The target is a bacterial 6-carboxy-5,6,7,8-tetrahydropterin synthase.

Target sequence: MSSVFEIYVQTHFSAAHALNGYPGDCARVHGHNWIIDVFVRCRKLDDIGIGIDFRDIKKSVKNVLKGLDHFNLNDLPVFQDMNPTSENIARFLYRELSLQLNSDTATVSKVKVSETPGAGAFYWEEDI

Starting minibinder sequence: RELTEEELRKLGAALYKEAQELIENENVSRADRKRLASFTLDFATGDPSGLDEKIAFIASVRNQ

Here is the predicted structure of the unmutated complex.
């Protein structure tokens, strides 16, 4: 049995979206304050007891969200072939943040994307 | 001639997909995957900076 630490950062961004093919009002452009939780797993701490610096996580998250914040998500290249649902946004953020943050000692374990405080989607990949 | 916003959006989508496929290709070197990973956000969000150089790099990796 080995110990695991899991560190998280919560942030948010504002963006509009529409769900093409949806039979209700969500087919029209509307906005949300999206809530993002990023979870990073580590098994080792450094000499001062840190698994991964929160500043590094926050910097990468802010860098990725800068390209989404205050946009209509349907206008972004990544969402040309898929609706910008909470699920698809979570997958996108998970993969981008994994490319930026994963190291020998720290791995993005999952990302949560919520369009409201009470409704969201987690995304993660196993066997990474 | 300059590309329209729609043309850039479609090009970015295609480049994003291509970069992701190459990053997942086990025959692509770790160094090349790391450089490709530095481009994916720009393609995904439509940032046109250095686009010609990034396209040329993708072509070079594809032709290895």
């Amino acid at each position: 049995m080995s110990s695991v630490f899991e560190i998280y950062v919560q942030t948010h961004f504002s963006a509009a979206h529409a769900l093409n093919g949806y039979p209700g009002d969500c087919a029209r452009v509307h906005g949300h304050n999206w809530i993002i939780d990023v979870f990073v797993r580590c098994r080792k701490l450094d000499d001062i007891g840190i698994g991964i610096d929160f500043r590094d996580i926050k910097k990468s998250v802010k860098n990725v969200l800068k390209g989404l914040d205050h946009f209509n998500l349907n206008d972004l290249p990544v969402f040309q072939d898929m609706n910008p649902t909470s699920e698809n946004i979570a997958r996108f953020l998970y993969r981008e943040l994994s490319l930026q943050l994963n190291s020998d000692t720290a791995t993005v374990s999952k990302v949560k994307v919520s369009e409201t405080p009470g409704a969201g989607a987690f995304y993660w990949e196993e066997d990474i | 001639r300059e590309l329209t916003e729609e043309e850039l959006r479609k090009l970015g989508a295609a480049l994003y997909k291509e970069a992701q496929e190459l990053i997942e290709n086990e025959n692509v070197s770790r160094a090349d995957r790391k450089r490709l990973a530095s481009f994916t956000l720009d393609f995904a969000t439509g940032d046109p900076s250095g686009l010609d150089e990034k396209i040329a790099f993708i072509a070079s990796v594809r032709n290895q």

Every structure and every effect on binding described here is computed, and none has been measured.

The starting design serves as the template until a variant outranks it and takes its place. The first substitution is Y16->F, in the binder's first helix, where the tyrosine rests against target V78 and F92. The variant ranks lower and is set aside. Phenylalanine keeps both partners, so the contacts do not explain the loss. Since the two side chains differ only by a hydroxyl, that group presumably contributes something the ring alone cannot.

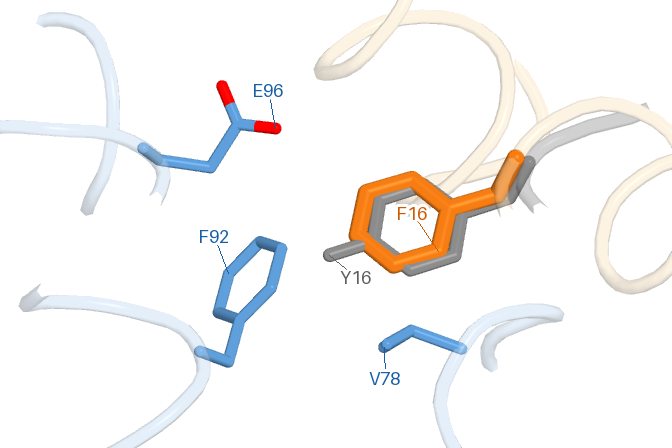
Y16->F is shown with target V78, F92 and E96, with the old side chain in gray, the new one in orange and target residues in blue. Dashes in these pictures mark polar contacts in a single prediction; only those that persist from model to model count as bonds in the text.

In the second helix, L41->P replaces a leucine that lies against target N63 and V64. The calculation strongly disfavors the change and can no longer place the binder reliably. Proline lacks both the reach of leucine and the backbone NH used in helical hydrogen bonding, so lost packing, a distorted helix or both could be responsible.

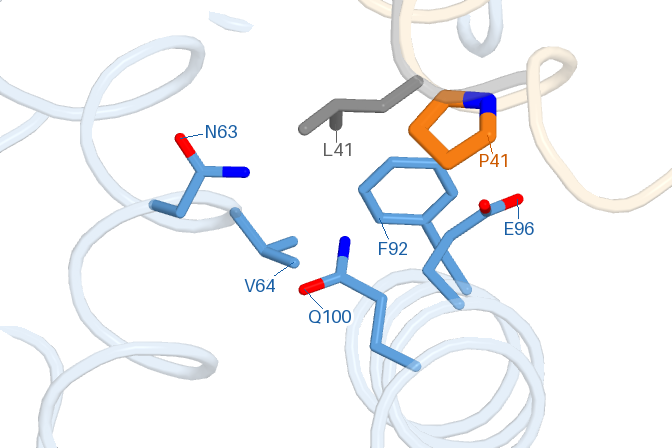
L41->P is shown with target N63, V64, F92, E96 and Q100.

N25->D puts a negative charge on a binder loop residue that has no lasting contact with the target. The ranking is essentially unchanged, and the template stays. Aspartate finds no partner either, which probably explains why the charge matters so little.

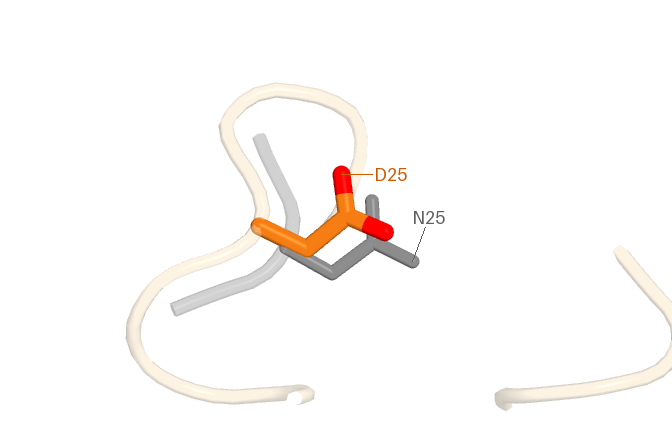
N25->D is shown, with no target residue near enough to draw.

Q20->M alters a glutamine in the first helix that only grazes target E96 and L99. This variant ranks higher and becomes the template. The methionine settles against target R95 and L99. A flexible, nonpolar side chain probably suits this spot better than an amide, because it can cover both the leucine and the hydrocarbon stem of the arginine.

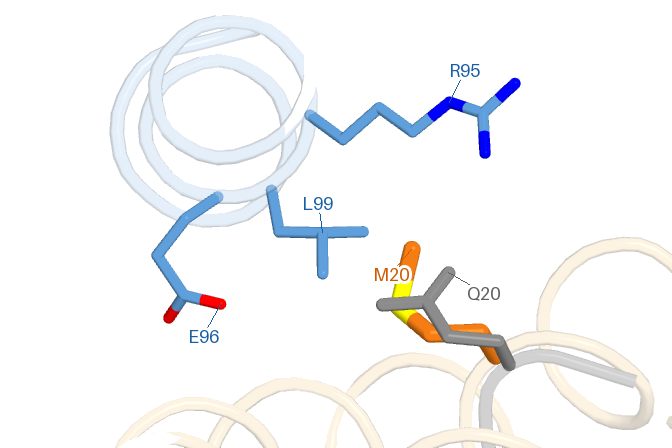
Q20->M appears beside target R95, E96 and L99.

Two substitutions in the second helix come together, A37->I and T45->V. The alanine sits against target L99, and the threonine against target G67. The pair is computed to be highly unfavorable and is dropped. Both new residues keep the old partners, so no lost contact accounts for the result. Isoleucine may crowd a space suited to alanine, or valine may miss the threonine hydroxyl, but this variant cannot separate the two.

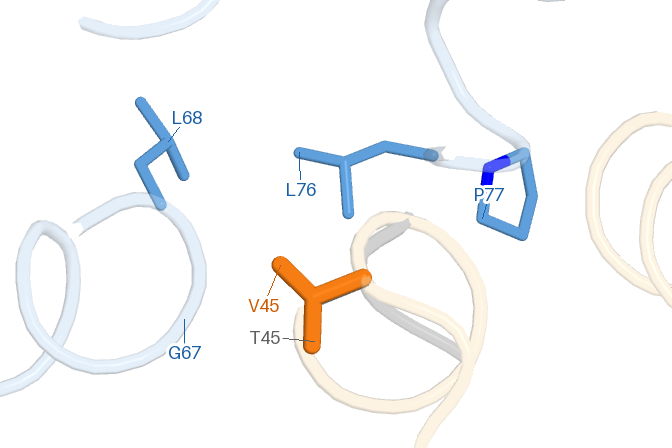
T45->V is shown with target G67, L68, L76 and P77.

E24->D shortens an acidic side chain in the first helix that has no steady partner on the target. The variant ranks about level with the template and is not adopted. The aspartate does form a salt bridge with target R95. Exposed charges give up favorable contact with water when they pair, which may be why the new interaction brings no clear gain.

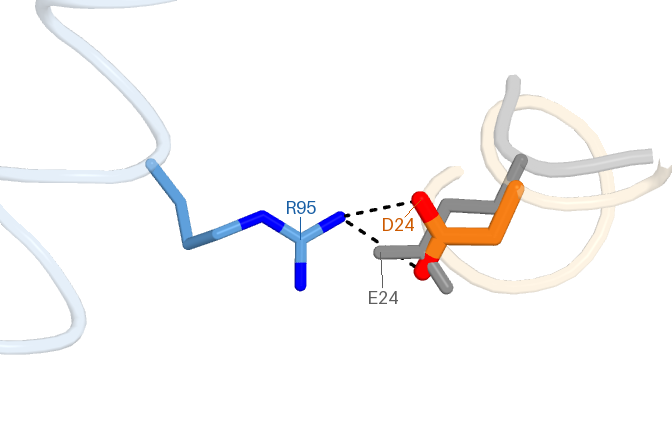
E24->D is drawn with target R95.

The next variant combines L41->K, A44->L and T45->I in the second helix. In the template, L41 touches target N63, V64 and E96, and T45 meets target G67. Binder A44 nestles against target V78 and F92, and its backbone forms a hydrogen bond with that of V78. This combination ranks far lower, and no dependable bound arrangement emerges. A charge at a packing position and extra bulk where the backbones approach each other are both plausible causes, though no single substitution can be blamed.

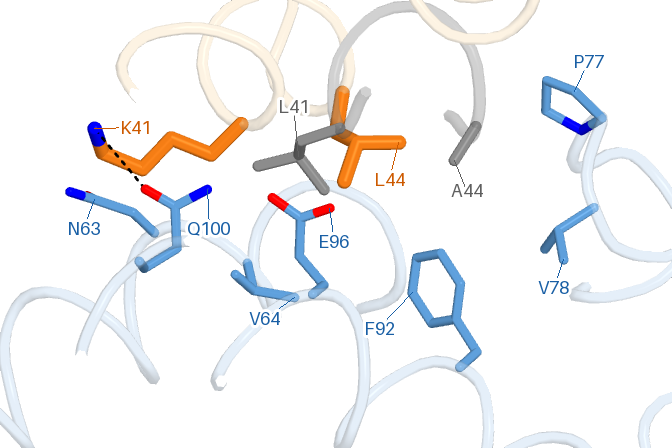
L41->K and A44->L are shown among target N63, V64, P77, V78, F92, E96 and Q100.

E24->D now returns alongside F43->L. The template's E24 has no steady target contact, and its F43, in the second helix, just brushes target P77. The calculation favors this variant, and both substitutions enter the template. D24 again pairs with target R95, while L43 touches P77 as lightly as the phenylalanine did. Because E24->D alone made little difference, the gain seems to need F43->L, by itself or in combination. The contacts do not show why leucine helps.

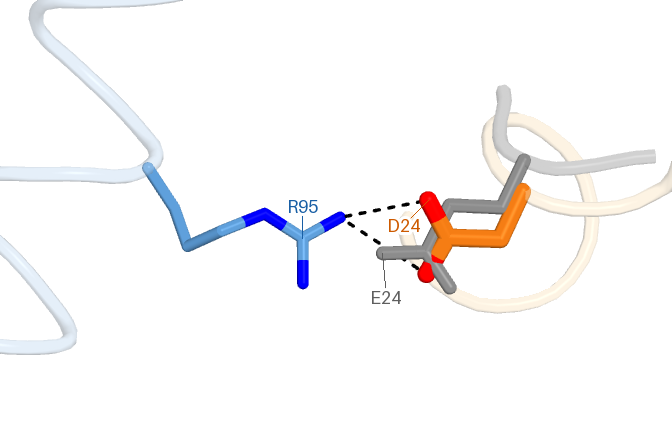
E24->D is seen next to target R95.

E5->P, A13->G and E21->A all fall in the first helix. Of the old residues, only A13 engages the target, lying against P77 and Q80. Together the substitutions are computed to be favorable, and all three are carried forward. P5 and A21 make no steady contact, and G13 only skims the alanine's former partners, but binder K17 gains a salt bridge with target D81. Removing the methyl group might let the helix settle in a way that allows this pairing. That remains a guess, since none of the three is tested alone.

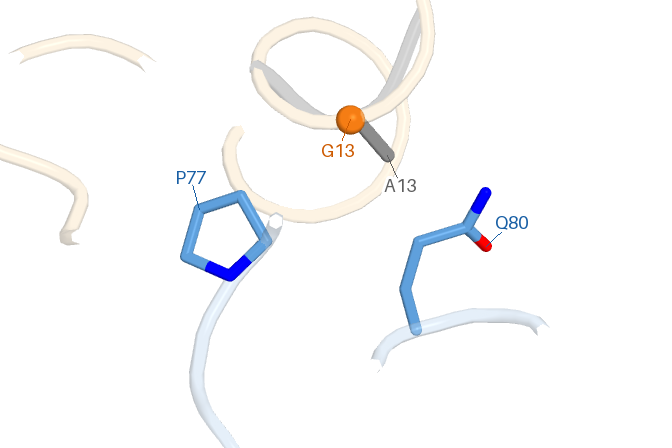
A13->G is shown with target P77 and Q80.

In the third helix, D52->E lengthens an acidic residue that does not engage the target. The calculation is indifferent, so the template keeps D52. Glutamate also stays out of the interface, and preserving the charge at such a site would be expected to change little.

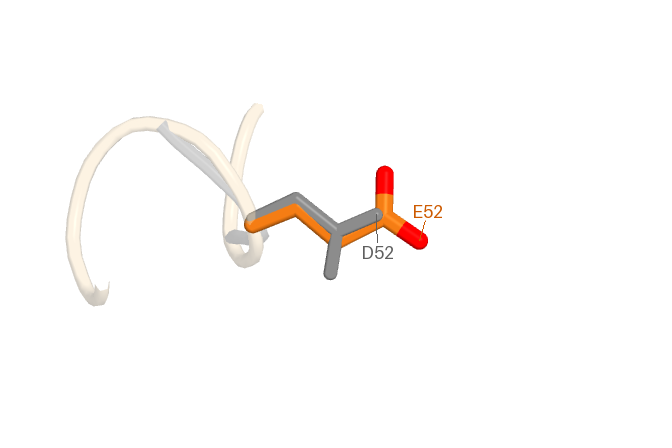
D52->E is shown, with no target residue within drawing distance.

T40->K replaces a threonine in the second helix that forms a hydrogen bond with target E96. The variant is heavily disfavored, and the binder's position on the target becomes uncertain. Lysine might seem a natural partner for glutamate, but its charge sits at the end of a long chain. The likely lesson is that this site suits a short hydrogen-bonding group, and that opposite charges cannot make up for poor geometry.

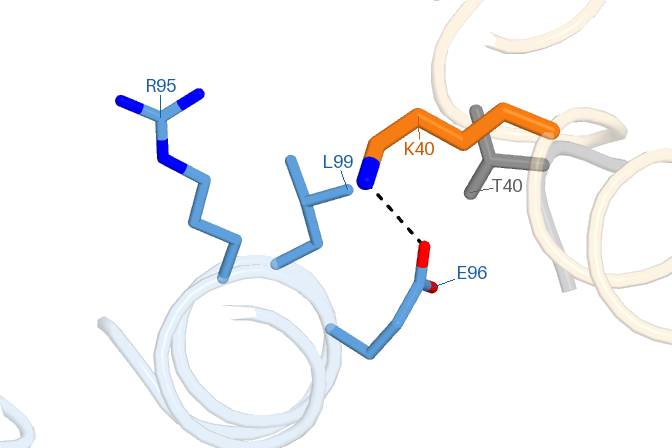
T40->K appears with target R95, E96 and L99.

P48->S exchanges a binder loop proline that has no persistent target contact. It ranks neither clearly higher nor lower and is not kept. Serine is equally uninvolved, which suggests that the modelled interface does not depend on proline stiffening this loop.

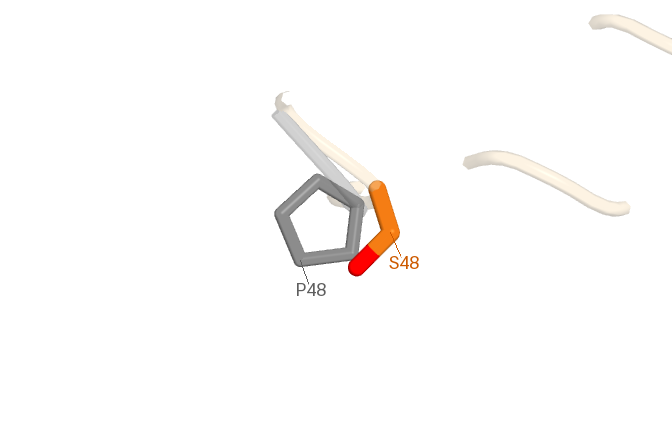
P48->S is shown, with no target residue close enough to include.

Y16->W and A44->L enlarge two binder residues that meet target V78 and F92 from different helices, with A44 also supplying the backbone hydrogen bond to V78. The result ranks far below the template. With no trustworthy placement of the binder, there are no new contacts to interpret, but overcrowding of the shared patch is a reasonable inference. Both variants containing A44->L have fared badly, which casts suspicion on it without isolating it.

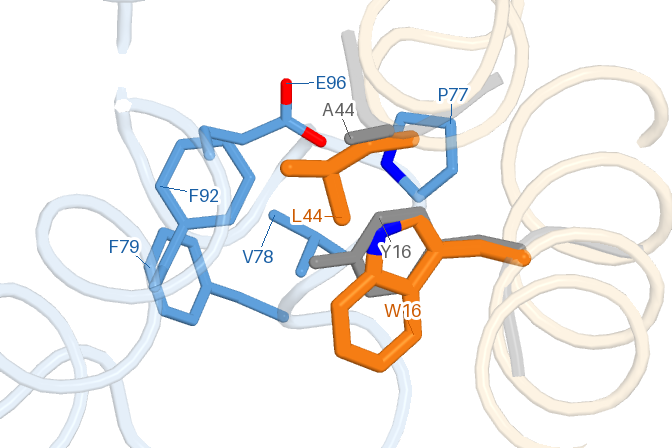
A44->L and Y16->W, laid onto the template's pose, are shown with target P77, V78, F79, F92 and E96.

D42->P introduces proline into the second helix, at an aspartate with no regular target partner. The ranking hardly moves, and the template is retained. P42 makes no steady contact either. The contrast with L41->P next door is useful: the calculation can tolerate a proline in this helix, so the earlier loss probably has much to do with position 41 facing the target.

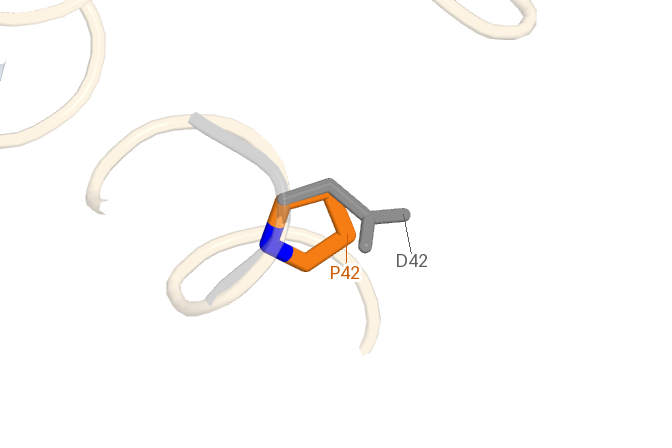
D42->P is shown, with no target residue near enough to appear.

T45->S removes a methyl group from the second-helix threonine that rests on target G67. This substitution is computed to be unfavorable, and T45 stays. Serine still reaches G67, but may cover it less fully. Glycine has no side chain and leaves its backbone exposed, so the threonine methyl may help fill the shallow space above it. The hydroxyl alone appears to be insufficient.

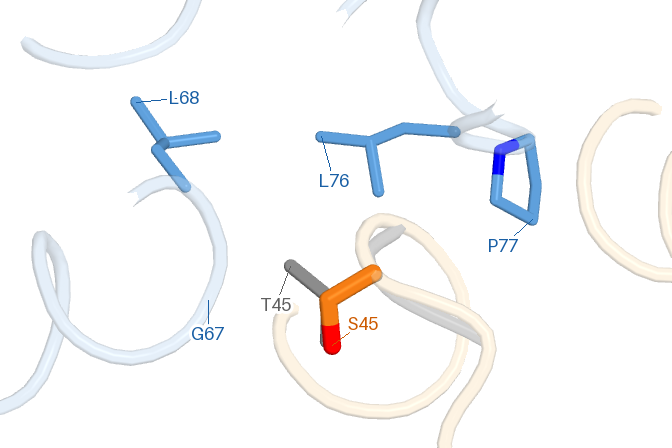
T45->S is drawn beside target G67, L68, L76 and P77.

L41->F, L43->V and T45->Y change the second helix together. Beforehand, L41 contacts target N63, V64 and E96, L43 lightly touches target P77, and T45 lies on target G67. The calculation disfavors the variant by a wide margin and finds no convincing bound position. The aromatic rings may be too large for this face of the helix, and valine is a poorer helix former than leucine, but their separate effects are unknown.

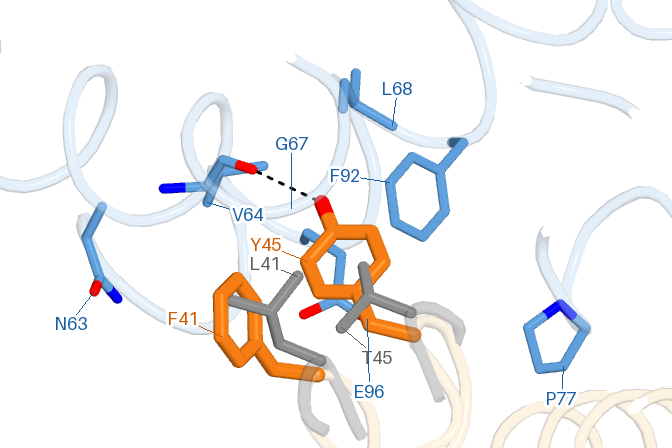
T45->Y and L41->F are shown among target N63, V64, G67, L68, P77, F92 and E96.

E26->P, in a binder loop, is paired with A59->E in the third helix. Neither original residue holds a contact with the target. The variant ranks much the same as the template, which stays in place. The new residues also lack target partners, consistent with both positions lying outside the binding surface.

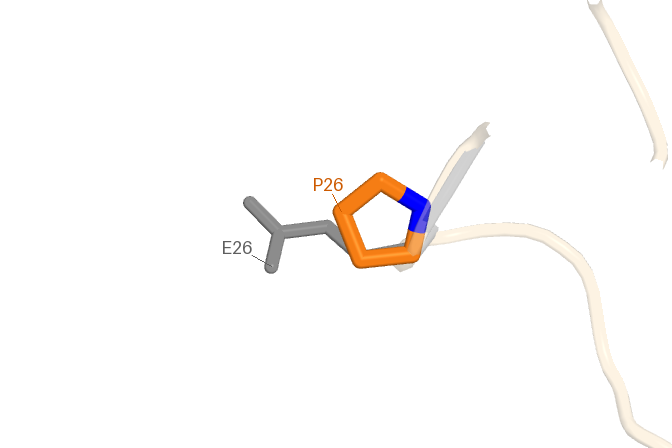
E26->P is shown, with no target residue in drawing range.

G12->M adds a side chain where the first helix barely reaches target P77, and N27->K accompanies it at a binder loop position with no steady contact. The pair is computed to be roughly neutral and is not adopted. Methionine now packs against P77, while K27 remains unengaged. The added contact may be too peripheral to matter, although opposing effects of the two substitutions cannot be excluded.

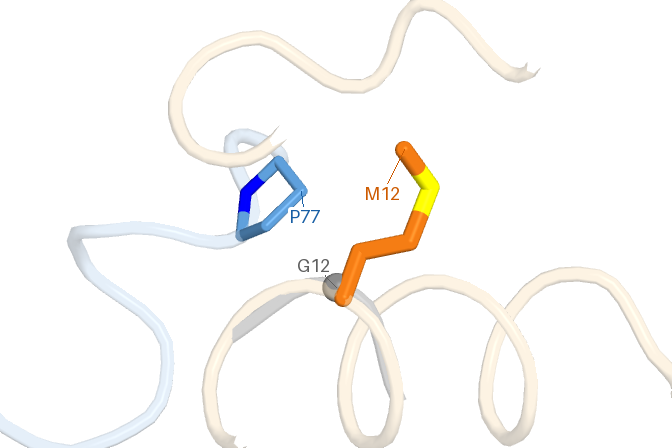
G12->M appears next to target P77.

The best design overall is the template carrying E5->P, A13->G, Q20->M, E21->A, E24->D and F43->L. It ranks far higher than the starting design, and its interface is predicted with confidence.

Final sequence: RELTPEELRKLGGALYKEAMALIDNENVSRADRKRLASFTLDLATGDPSGLDEKIAFIASVRNQ

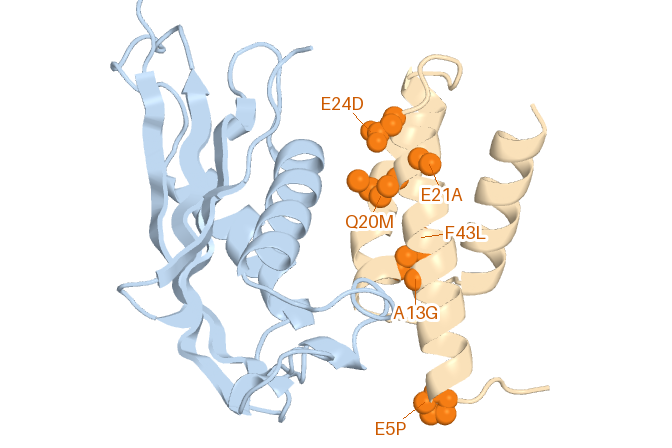
The whole final complex is shown with the target in pale blue, the binder in pale orange and the side chains that differ from the start as orange spheres.

The predictions favor a binder that presents its first two helices to two largely nonpolar patches on this target. At target V78 and F92, they favor tyrosine over phenylalanine at binder position 16, together with a small A44 whose backbone can hydrogen bond to V78. Around target L99, binder M20, I23 and A37 supply the packing, and methionine in place of glutamine at 20 is the one gain traced to a lone substitution. Along the second helix, the preferred residues are a short hydrogen-bonding T40 for target E96, a nonpolar L41 against target N63, V64 and E96, and threonine rather than serine at 45 over target G67.

Around this core, binder R9 lies along target D75, L76, P77 and Q80, while binder K17 and D24 pair with target D81 and R95, respectively. The D24 bridge brings no clear predicted gain by itself and is favored in company with L43. G13 is likewise supported only as part of a group, with P5 and A21.

The calculations argue against lysine at binder position 40 and proline at 41. They also disfavor the tested combinations that put bulkier side chains at 16, 37, 41, 44 or 45, though the individual contributions are unresolved. The substitutions tried in the loops and third helix make little difference. Overall, the predictions favor preserving the close fit of the second helix while giving the first helix nonpolar contact with target R95 and L99.